# Nanobody variants against the immunity protein Imm1

The binder, a nanobody, covered a surface of the Bacillota immunity protein Imm1 made up of strands, loops and a short helical stretch. Aliphatic and aromatic side chains lay there among several acidic ones.

Target sequence: MFINDLNCCHEYSDYEEYEQQIRQILYAGQDNEIHLYHEESTDDPCTLSILVKGRQAVVNYFSEDNEEIFASIGDLGREDDFRWQIGGNDYSVAGYQILSIEKALQCASAFFHTQEKPSCIEWEEL

Starting nanobody sequence: QVQLVETGGGLVQAGGSLRLSCVASGGLSGINYVGWFRQAPGKERDFVAGIFLKSGRTYYQDSVKGRFTISRDNAKNTVYLQMNSLKPEDTAVYYCKANGRFGSDYFNFYRVWGRGTLVTVSS

In silico complex, binder last:
Amino acid sequence: MFINDLNCCHEYSDYEEYEQQIRQILYAGQDNEIHLYHEESTDDPCTLSILVKGRQAVVNYFSEDNEEIFASIGDLGREDDFRWQIGGNDYSVAGYQILSIEKALQCASAFFHTQEKPSCIEWEEL
Amino acid sequence: QVQLVETGGGLVQAGGSLRLSCVASGGLSGINYVGWFRQAPGKERDFVAGIFLKSGRTYYQDSVKGRFTISRDNAKNTVYLQMNSLKPEDTAVYYCKANGRFGSDYFNFYRVWGRGTLVTVSS
């Protein structure tokens, strides 16, 4: 499993090392953009992407070749929306897409084991 | 530009029913999500029900689950809220909200609110 964030890209085959690295990134208190994927065998592998802003996150799942794109569903009672500036990019974020970093960690954990769209949250197909 | 207009509000006795409509003047194309919210006097605006237009999946606040049904009619560019077994605590101004994207670019989304429709439930 590759972890590619704003600082570096490393491959982890051991789950405990992977989990520890994701936890460190998510809890660092720094804004980040994280891409998780198993293989570099294609240009567009199945990818779990995590935007981190403070203690909040938005998670996206990209199927192989970007055939399907999904966004996290968090609290549908959130009516506010945001523009997040992360790594020199602007992201439009609906408040209902926002998860806790704890929930984002659960998604990253599930993705390591299954290599599929995590089932621990609800998803909106884009 | 998309505009939302709510209709179907009014005065109804407890136990009665109303059907709210949210009409999208630019059509439902490009809209990802429509939510119904309500605001009672002196209260914050609260989520009631939502529908994701691509999947058709629906979500409900616990207090309305089983009494309210959200649905859509793409031909009429309308999202509905069927409200059954109405209670005095359902009295509020009801708003629809839409989130959507310009074309296929998910980075350039828009949000629009309707003006609201008043529902009064008398005992």

All structures and effects described here came from computational prediction, without measurement, and may not reflect real binding. Residues are numbered sequentially along each chain, not by an antibody scheme. Every edit was made in the nanobody, and each variant was compared with the parent sequence, meaning the best design up to that point.

## 1. Phe52Val, Tyr59Ile, Lys97Tyr and Phe109Thr

In CDR2, Phe52 lay against target Ile73, Leu76, Tyr96 and Glu124, while Tyr59 touched target Leu76 and hydrogen-bonded to Glu122. In CDR3, Lys97 bonded to the target's Glu79 backbone and formed a salt bridge with Asp81, and Phe109 covered target Asp81, Ser92 and Val93.

The variant was predicted to bind far less strongly and could not be placed reliably on the target. Losing aromatic surface and a charge pair together may have been too costly, but no single edit could be blamed.

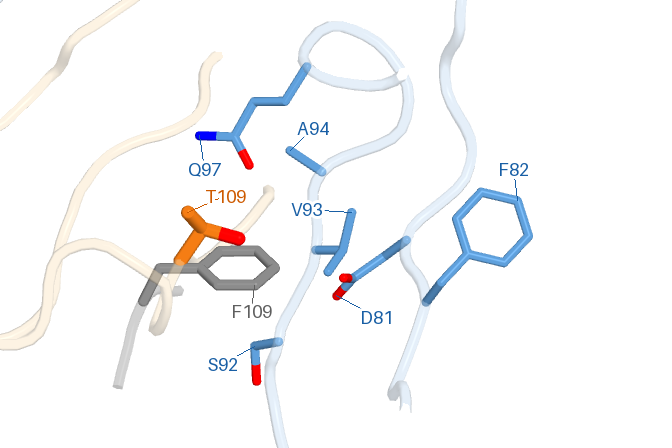
Phe109Thr near target Asp81, Ser92 and Val93, with the old side chain in gray, the new one in orange and target residues in blue. The close-ups each come from a single predicted structure, whose polar contacts are dashed; the text follows the consensus of the predictions, so the two can differ.

## 2. Tyr33Met, Arg57Val, Tyr59Phe and Tyr106Trp

Tyr33 in CDR1 rested on target Leu76 and Tyr96. Arg57 and Tyr59 both engaged target Glu122, by a salt bridge and a hydrogen bond respectively, and Tyr106 in CDR3 touched target Leu126.

For this variant, expected binding was much weaker than the parent's, with no dependable binding orientation. Neither valine nor phenylalanine could supply the polar contacts to target Glu122, which was one possible cause.

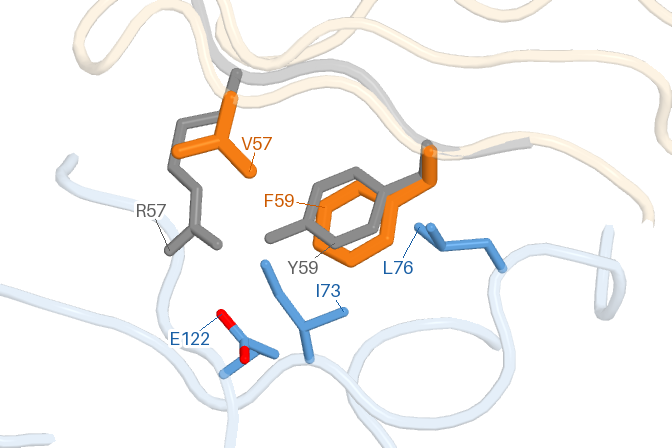
Tyr59Phe and Arg57Val with target Ile73, Leu76 and Glu122.

## 3. Phe109His

Phe109 lay across target Asp81, Ser92 and Val93.

Predicted recognition of the target was about equal to the parent's, and the edit was not kept. His109 touched only target Ser92, which gained a hydrogen bond from binder Asn108 and lost one from the Phe107 backbone. The phenyl ring's broader contact therefore seemed dispensable.

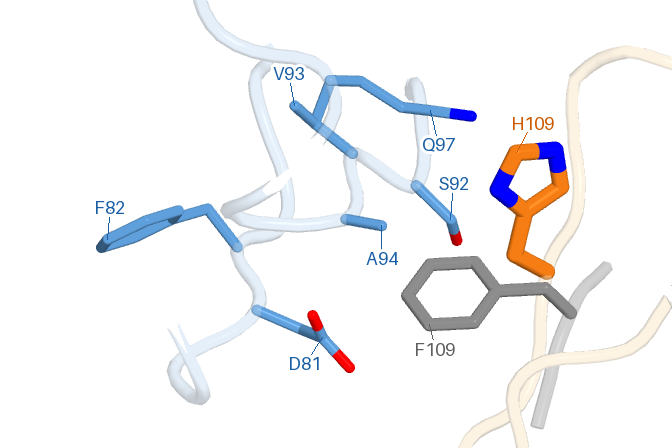
Phe109His beside target Asp81, Ser92 and Val93.

## 4. Phe52Tyr

Phe52 sat among target Ile73, Leu76, Tyr96 and Glu124, and the edit added only a hydroxyl to its ring.

The Phe52Tyr variant was expected to bind far less strongly, and its position on the target was uncertain. This largely nonpolar site may have lacked the room, or a suitable hydrogen-bond partner, for the hydroxyl.

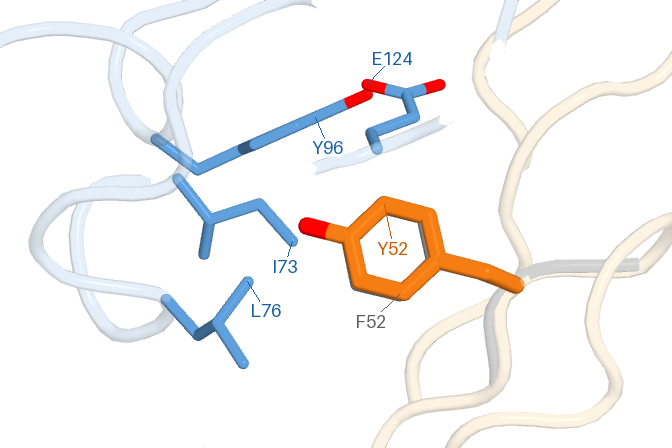
Phe52Tyr laid onto the earlier design's pose, among target Ile73, Leu76, Tyr96 and Glu124.

## 5. Asn32Arg

Asn32 in CDR1 only grazed target Glu124 and Leu126.

For the Asn32Arg variant, expected binding was stronger, and it became the parent sequence. Arg32 lay along target Glu124 and formed a salt bridge with it, so added reach and positive charge likely explained the gain. Elsewhere, binder Asn99 gained a hydrogen bond to target Asp81, while binder Lys54 lost its salt bridge to target Glu125 but settled against Leu126.

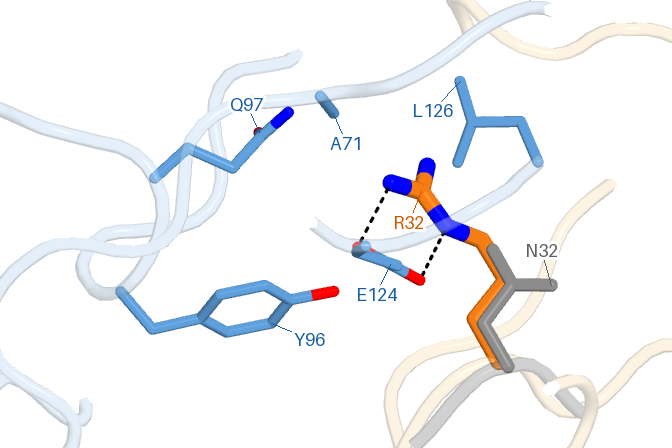
Asn32Arg near target Tyr96, Glu124 and Leu126.

## 6. Gly103Glu

Gly103 in CDR3 made no consistent contact with the target.

Modelled recognition was essentially unchanged, and the parent was retained. Glu103 also stayed clear of the target, which presumably let the loop carry the added charge without benefit or penalty.

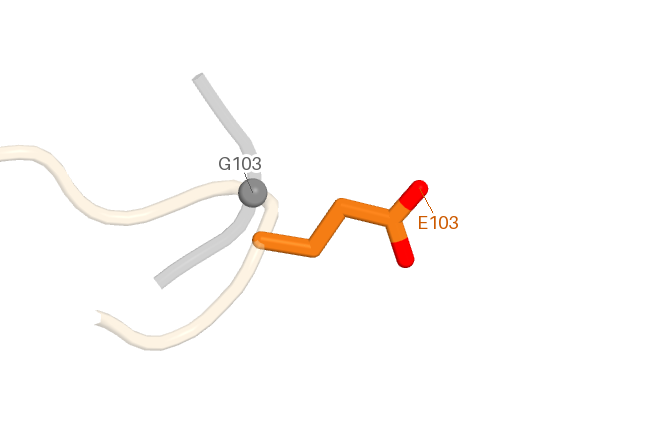
Gly103Glu, with no target residue close enough to be drawn.

## 7. Asn99Glu and Phe109Ser

Asn99 in CDR3 hydrogen-bonded to target Asp81 and touched Tyr96. Phe109 now lay along target Ser92, Val93 and Ala94.

The variant was predicted to bind far more strongly, and both edits were carried forward. Ser109 touched target Ala94 and hydrogen-bonded through its backbone to both the backbone and side chain of target Ser92. Glu99 kept the contact with target Tyr96 but not the bond to Asp81, and binder Lys97 lost its salt bridge to Asp81. Binder Arg32 and Tyr106 gained hydrogen bonds to target Tyr96 and Asn60, respectively. A small residue at 109 may have let CDR3 settle against the target strand, although the edits were not tested separately.

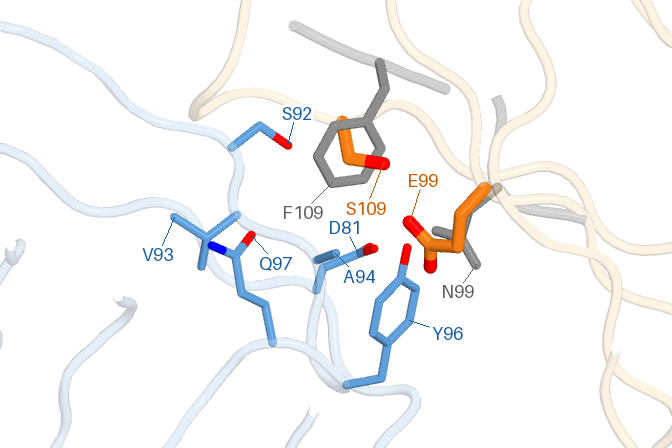
Phe109Ser and Asn99Glu near target Asp81, Ser92, Ala94 and Tyr96.

## 8. Arg32Phe, Arg57Tyr, Asn108Leu and Ser109Gly

Arg32 paired with target Glu124, bonded to Tyr96 and touched Leu126, while Arg57 paired with target Glu122. Asn108 and Ser109 both hydrogen-bonded to target Ser92 and touched target Tyr91 and Ala94, respectively.

Expected binding was much weaker than the parent's, and no credible complex emerged. Removing the charges that faced target Glu122 and Glu124 plausibly contributed, as could the flexibility of glycine at 109.

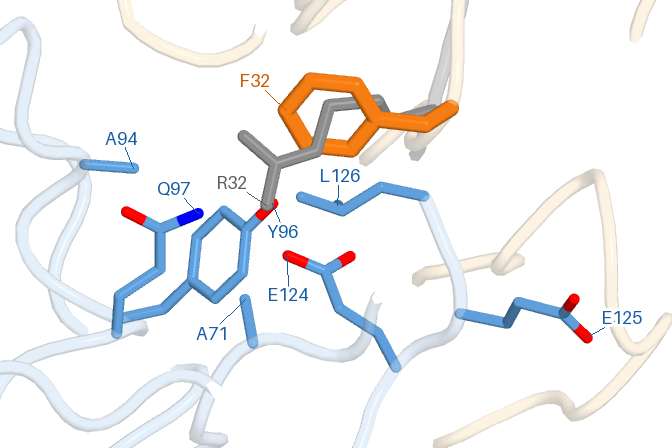
Arg32Phe near target Tyr96, Glu124 and Leu126.

## 9. Asn108Ser

Asn108 rested on target Tyr91 and hydrogen-bonded to the backbone of Ser92.

Predicted recognition matched the parent's, so the edit was set aside. Ser108 merely brushed target Asp90, Tyr91 and Ser92, while binder Arg32 gained a hydrogen bond to target Gln97. The asparagine's contacts appeared to matter little.

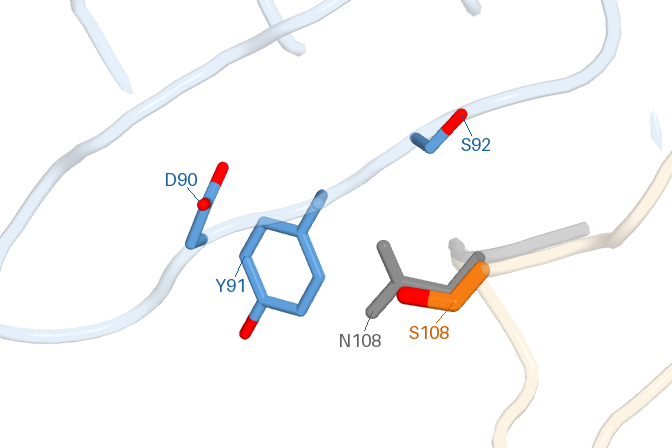
Asn108Ser beside target Asp90, Tyr91 and Ser92.

## 10. Arg32Lys and Phe52Pro

Arg32 engaged target Tyr96, Glu124 and Leu126, and Phe52 occupied the adjoining site lined by target Ile73, Leu76 and Tyr96.

The variant was predicted to bind far less strongly, with no trustworthy placement. Lysine preserved the charge, whereas proline removed the aromatic ring and constrained the backbone. Phe52Pro was thus the likelier cause, though it was not isolated.

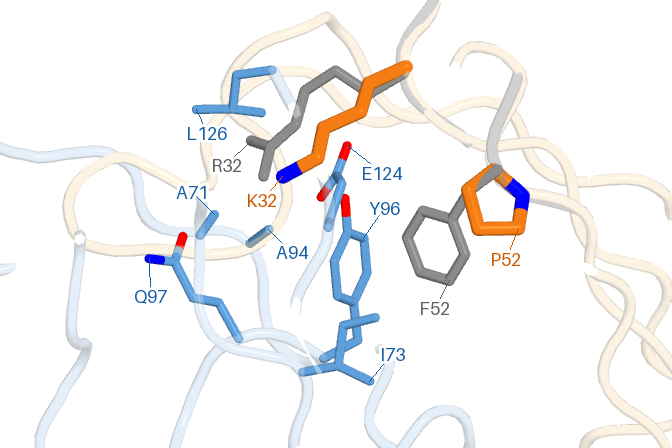
Arg32Lys and Phe52Pro laid onto the earlier design's pose, near target Ile73, Tyr96, Glu124 and Leu126.

## 11. Tyr106Phe and Ser109Arg

Tyr106 lay against target Phe62, Ile69 and Leu126, with its backbone bonded to Asn60. Ser109 bonded to target Ser92 and touched Ala94.

For this variant, expected binding was much weaker, and the docking was unresolved. Phenylalanine preserved the ring at 106, so the long arginine may have been the greater disturbance, crowding the target strand.

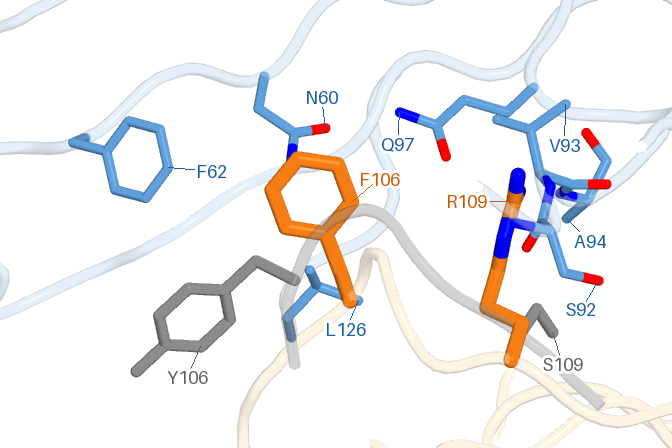
Tyr106Phe and Ser109Arg laid onto the earlier design's pose, near target Asn60, Phe62, Ser92 and Ala94.

## 12. Phe107Val

Phe107 in CDR3 spread over target Ser49, Leu51, Val58, Asn60 and Tyr91.

Computed recognition was on par with the parent's, and the edit was not adopted. Val107 reached only target Leu51 and Tyr91, suggesting that a smaller hydrophobic side chain was sufficient here.

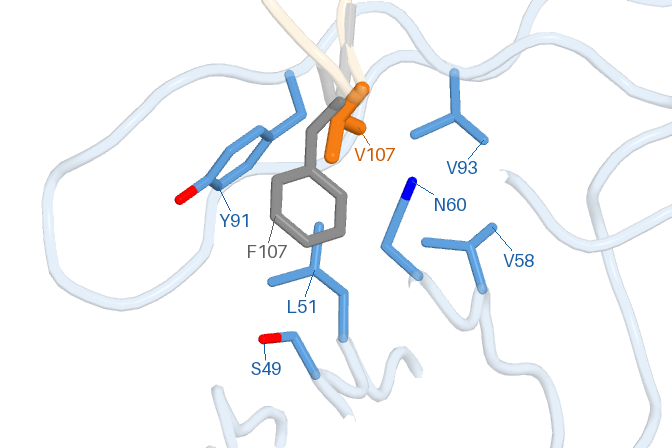
Phe107Val with target Leu51, Val58, Asn60 and Tyr91.

## 13. Tyr106Arg and Ser109Gln

The Tyr106 ring met target Phe62, Ile69 and Leu126, and Ser109 lay close against target Ser92 and Ala94.

The variant was predicted to bind far less strongly and had no well-defined bound arrangement. Placing a charge on a hydrophobic patch, lengthening residue 109, or both could have been responsible.

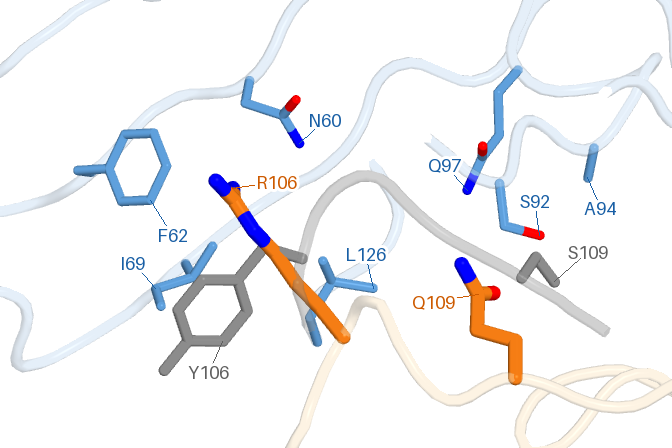
Tyr106Arg and Ser109Gln near target Phe62, Ile69, Ser92 and Leu126.

## 14. Phe52Tyr, Lys54Arg, Arg101Glu and Tyr106Leu

Phe52 contacted target Ile73, Leu76, Tyr96 and Glu124. Lys54 in CDR2 touched target Glu125 and Leu126 and bonded to the latter's backbone. In CDR3, Arg101 skimmed target Leu126, while Tyr106 covered it along with Phe62 and Ile69.

Expected binding was much weaker, and the complex could not be modelled with confidence. Phe52Tyr alone had been enough for such a result, so little could be learned about the other edits.

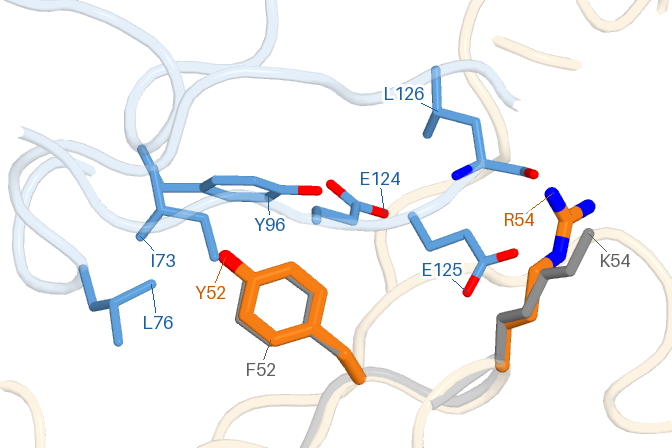
Phe52Tyr and Lys54Arg laid onto the earlier design's pose, near target Leu76, Tyr96, Glu125 and Leu126.

## 15. Tyr33His and Arg111Pro

Tyr33 rested on target Leu76 and Tyr96, and Arg111 in CDR3 formed a salt bridge with target Asp81.

Predicted recognition was far poorer than the parent's. His33 touched target Tyr96 but not Leu76, and Pro111 met target Asp81 without a polar bond. Binder Lys97 regained its salt bridge to that aspartate, but Glu99 brought a like charge near it, and Ser109 lost a bond to target Ser92. Reduced hydrophobic cover at 33 or distortion of CDR3 by proline may have explained the loss.

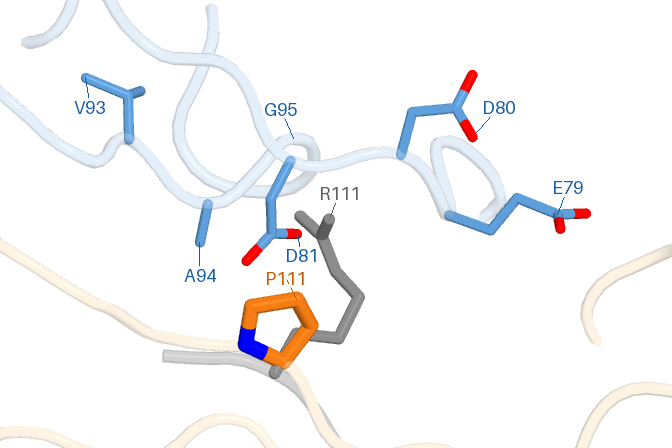
Arg111Pro near target Glu79, Asp81 and Ala94.

## 16. Tyr33Phe, Arg101Gln, Phe107Leu and Arg111Ser

Tyr33 touched target Leu76 and Tyr96, and Arg101 lightly contacted target Leu126. Phe107 covered the area around target Leu51 and Tyr91, and Arg111 paired with target Asp81.

The variant was predicted to bind more strongly and became the parent sequence. Phe33 preserved the tyrosine's contacts, while Gln101 had no steady partner. Leu107 met target Leu51 and Tyr91 and formed a main-chain hydrogen bond with Ser92. Ser111 bonded to target Asp81 through both backbone and side chain, although binder Glu99 lay close to that like charge and Asn108 lost its bond to target Ser92. Smaller side chains may have seated CDR3 better, but no edit could be credited individually.

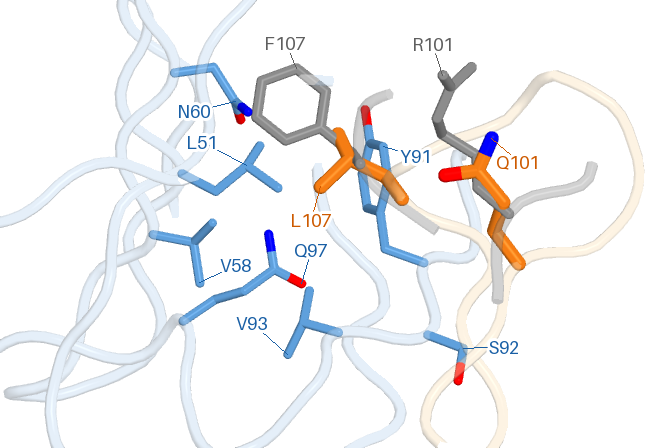
Phe107Leu and Arg101Gln, with target Leu51, Tyr91, Ser92 and Gln97.

## 17. Glu99Ile, Tyr106Asn, Asn108Lys and Ser109Phe

Glu99 touched target Ala94 and Tyr96 near Asp81, and Tyr106 lay on target Asn60, Phe62 and Leu126. Asn108 grazed target Ser92, to which Ser109 was hydrogen-bonded.

For this variant, expected binding was much weaker than the parent's. Ile99 and Lys108 made only glancing contacts, and Asn106 reached only target Leu126. Phe109 spread over target Asp81, Ser92, Val93 and Ala94 without the serine's hydrogen bonds, and binder Leu107 lost touch with target Leu51. A poorer CDR3 fit apparently outweighed relief of the repulsion at target Asp81.

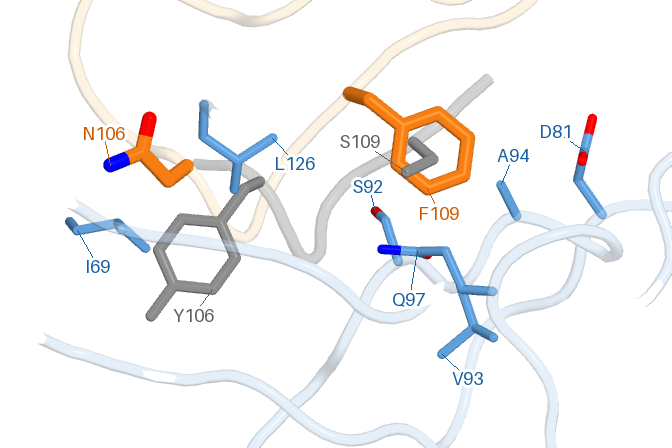
Ser109Phe and Tyr106Asn near target Asp81, Ser92, Ala94 and Leu126.

## 18. Arg57Lys

Arg57 formed a salt bridge with target Glu122.

Predicted recognition was about equal to the parent's, which was retained. Lys57 kept the salt bridge, and binder Tyr59 gained contact with target Ile73 and Glu122. Either positive side chain seemed to serve.

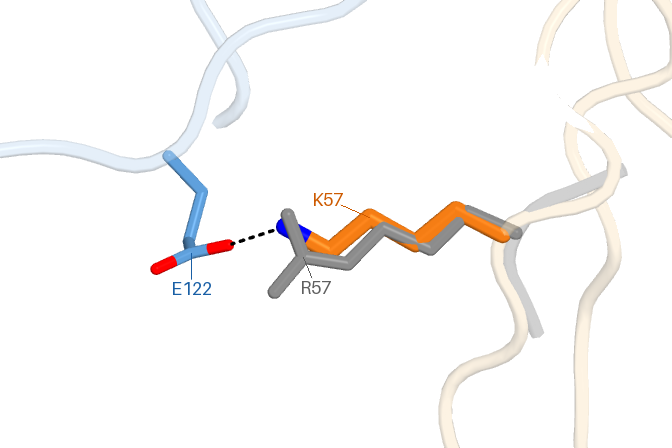
Arg57Lys with target Glu122.

## Final design and target preferences

Variant 16 was the best overall, with a confidently modelled interface and predicted binding far stronger than the starting nanobody's. It carried Asn32Arg, Tyr33Phe, Asn99Glu, Arg101Gln, Phe107Leu, Phe109Ser and Arg111Ser.

Final sequence: QVQLVETGGGLVQAGGSLRLSCVASGGLSGIRFVGWFRQAPGKERDFVAGIFLKSGRTYYQDSVKGRFTISRDNAKNTVYLQMNSLKPEDTAVYYCKAEGQFGSDYLNSYSVWGRGTLVTVSS

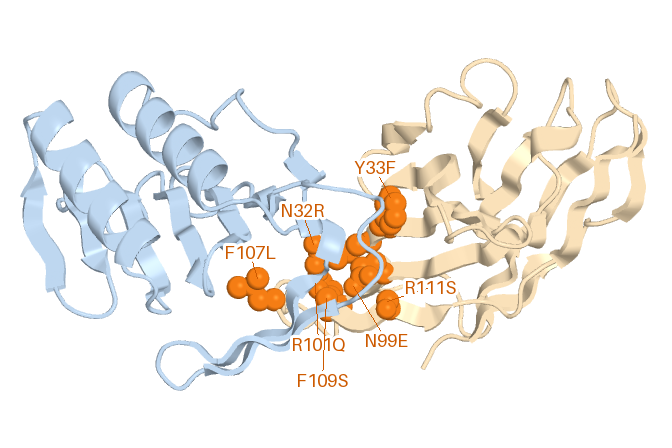
The final complex, with the target in pale blue, the binder in pale orange and side chains that differ from the start as orange spheres.

The predictions favored hydrophobic rings at binder positions 33 and 52, over target Leu76 and Tyr96, with phenylalanine specifically at 52. They also favored positive side chains facing the target's acids: arginine at 32 for Glu124, and arginine or lysine at 57 for Glu122. Binder framework residues Phe37, Arg45, Phe47 and Trp113 covered the target loop from Leu76 to Glu79 but were never varied.

In CDR3, the favored design had tyrosine at 106 against target Phe62 and Leu126, a hydrophobic residue at 107 against target Leu51 and Tyr91, and serines at 109 and 111 bonding to target Ser92 and Asp81. The support for Tyr106 and both serines came only from combined edits, and the value of Glu99 remained unclear. Positions 103 and 108 tolerated the changes made singly.

The predictions most clearly disfavored a hydroxyl on the ring at binder position 52. On the weaker evidence of combined edits, they also disfavored shrinking that ring, removing the positive charges at 32 and 57, replacing Tyr106, restoring bulk at 109, and pairing histidine at 33 with proline at 111.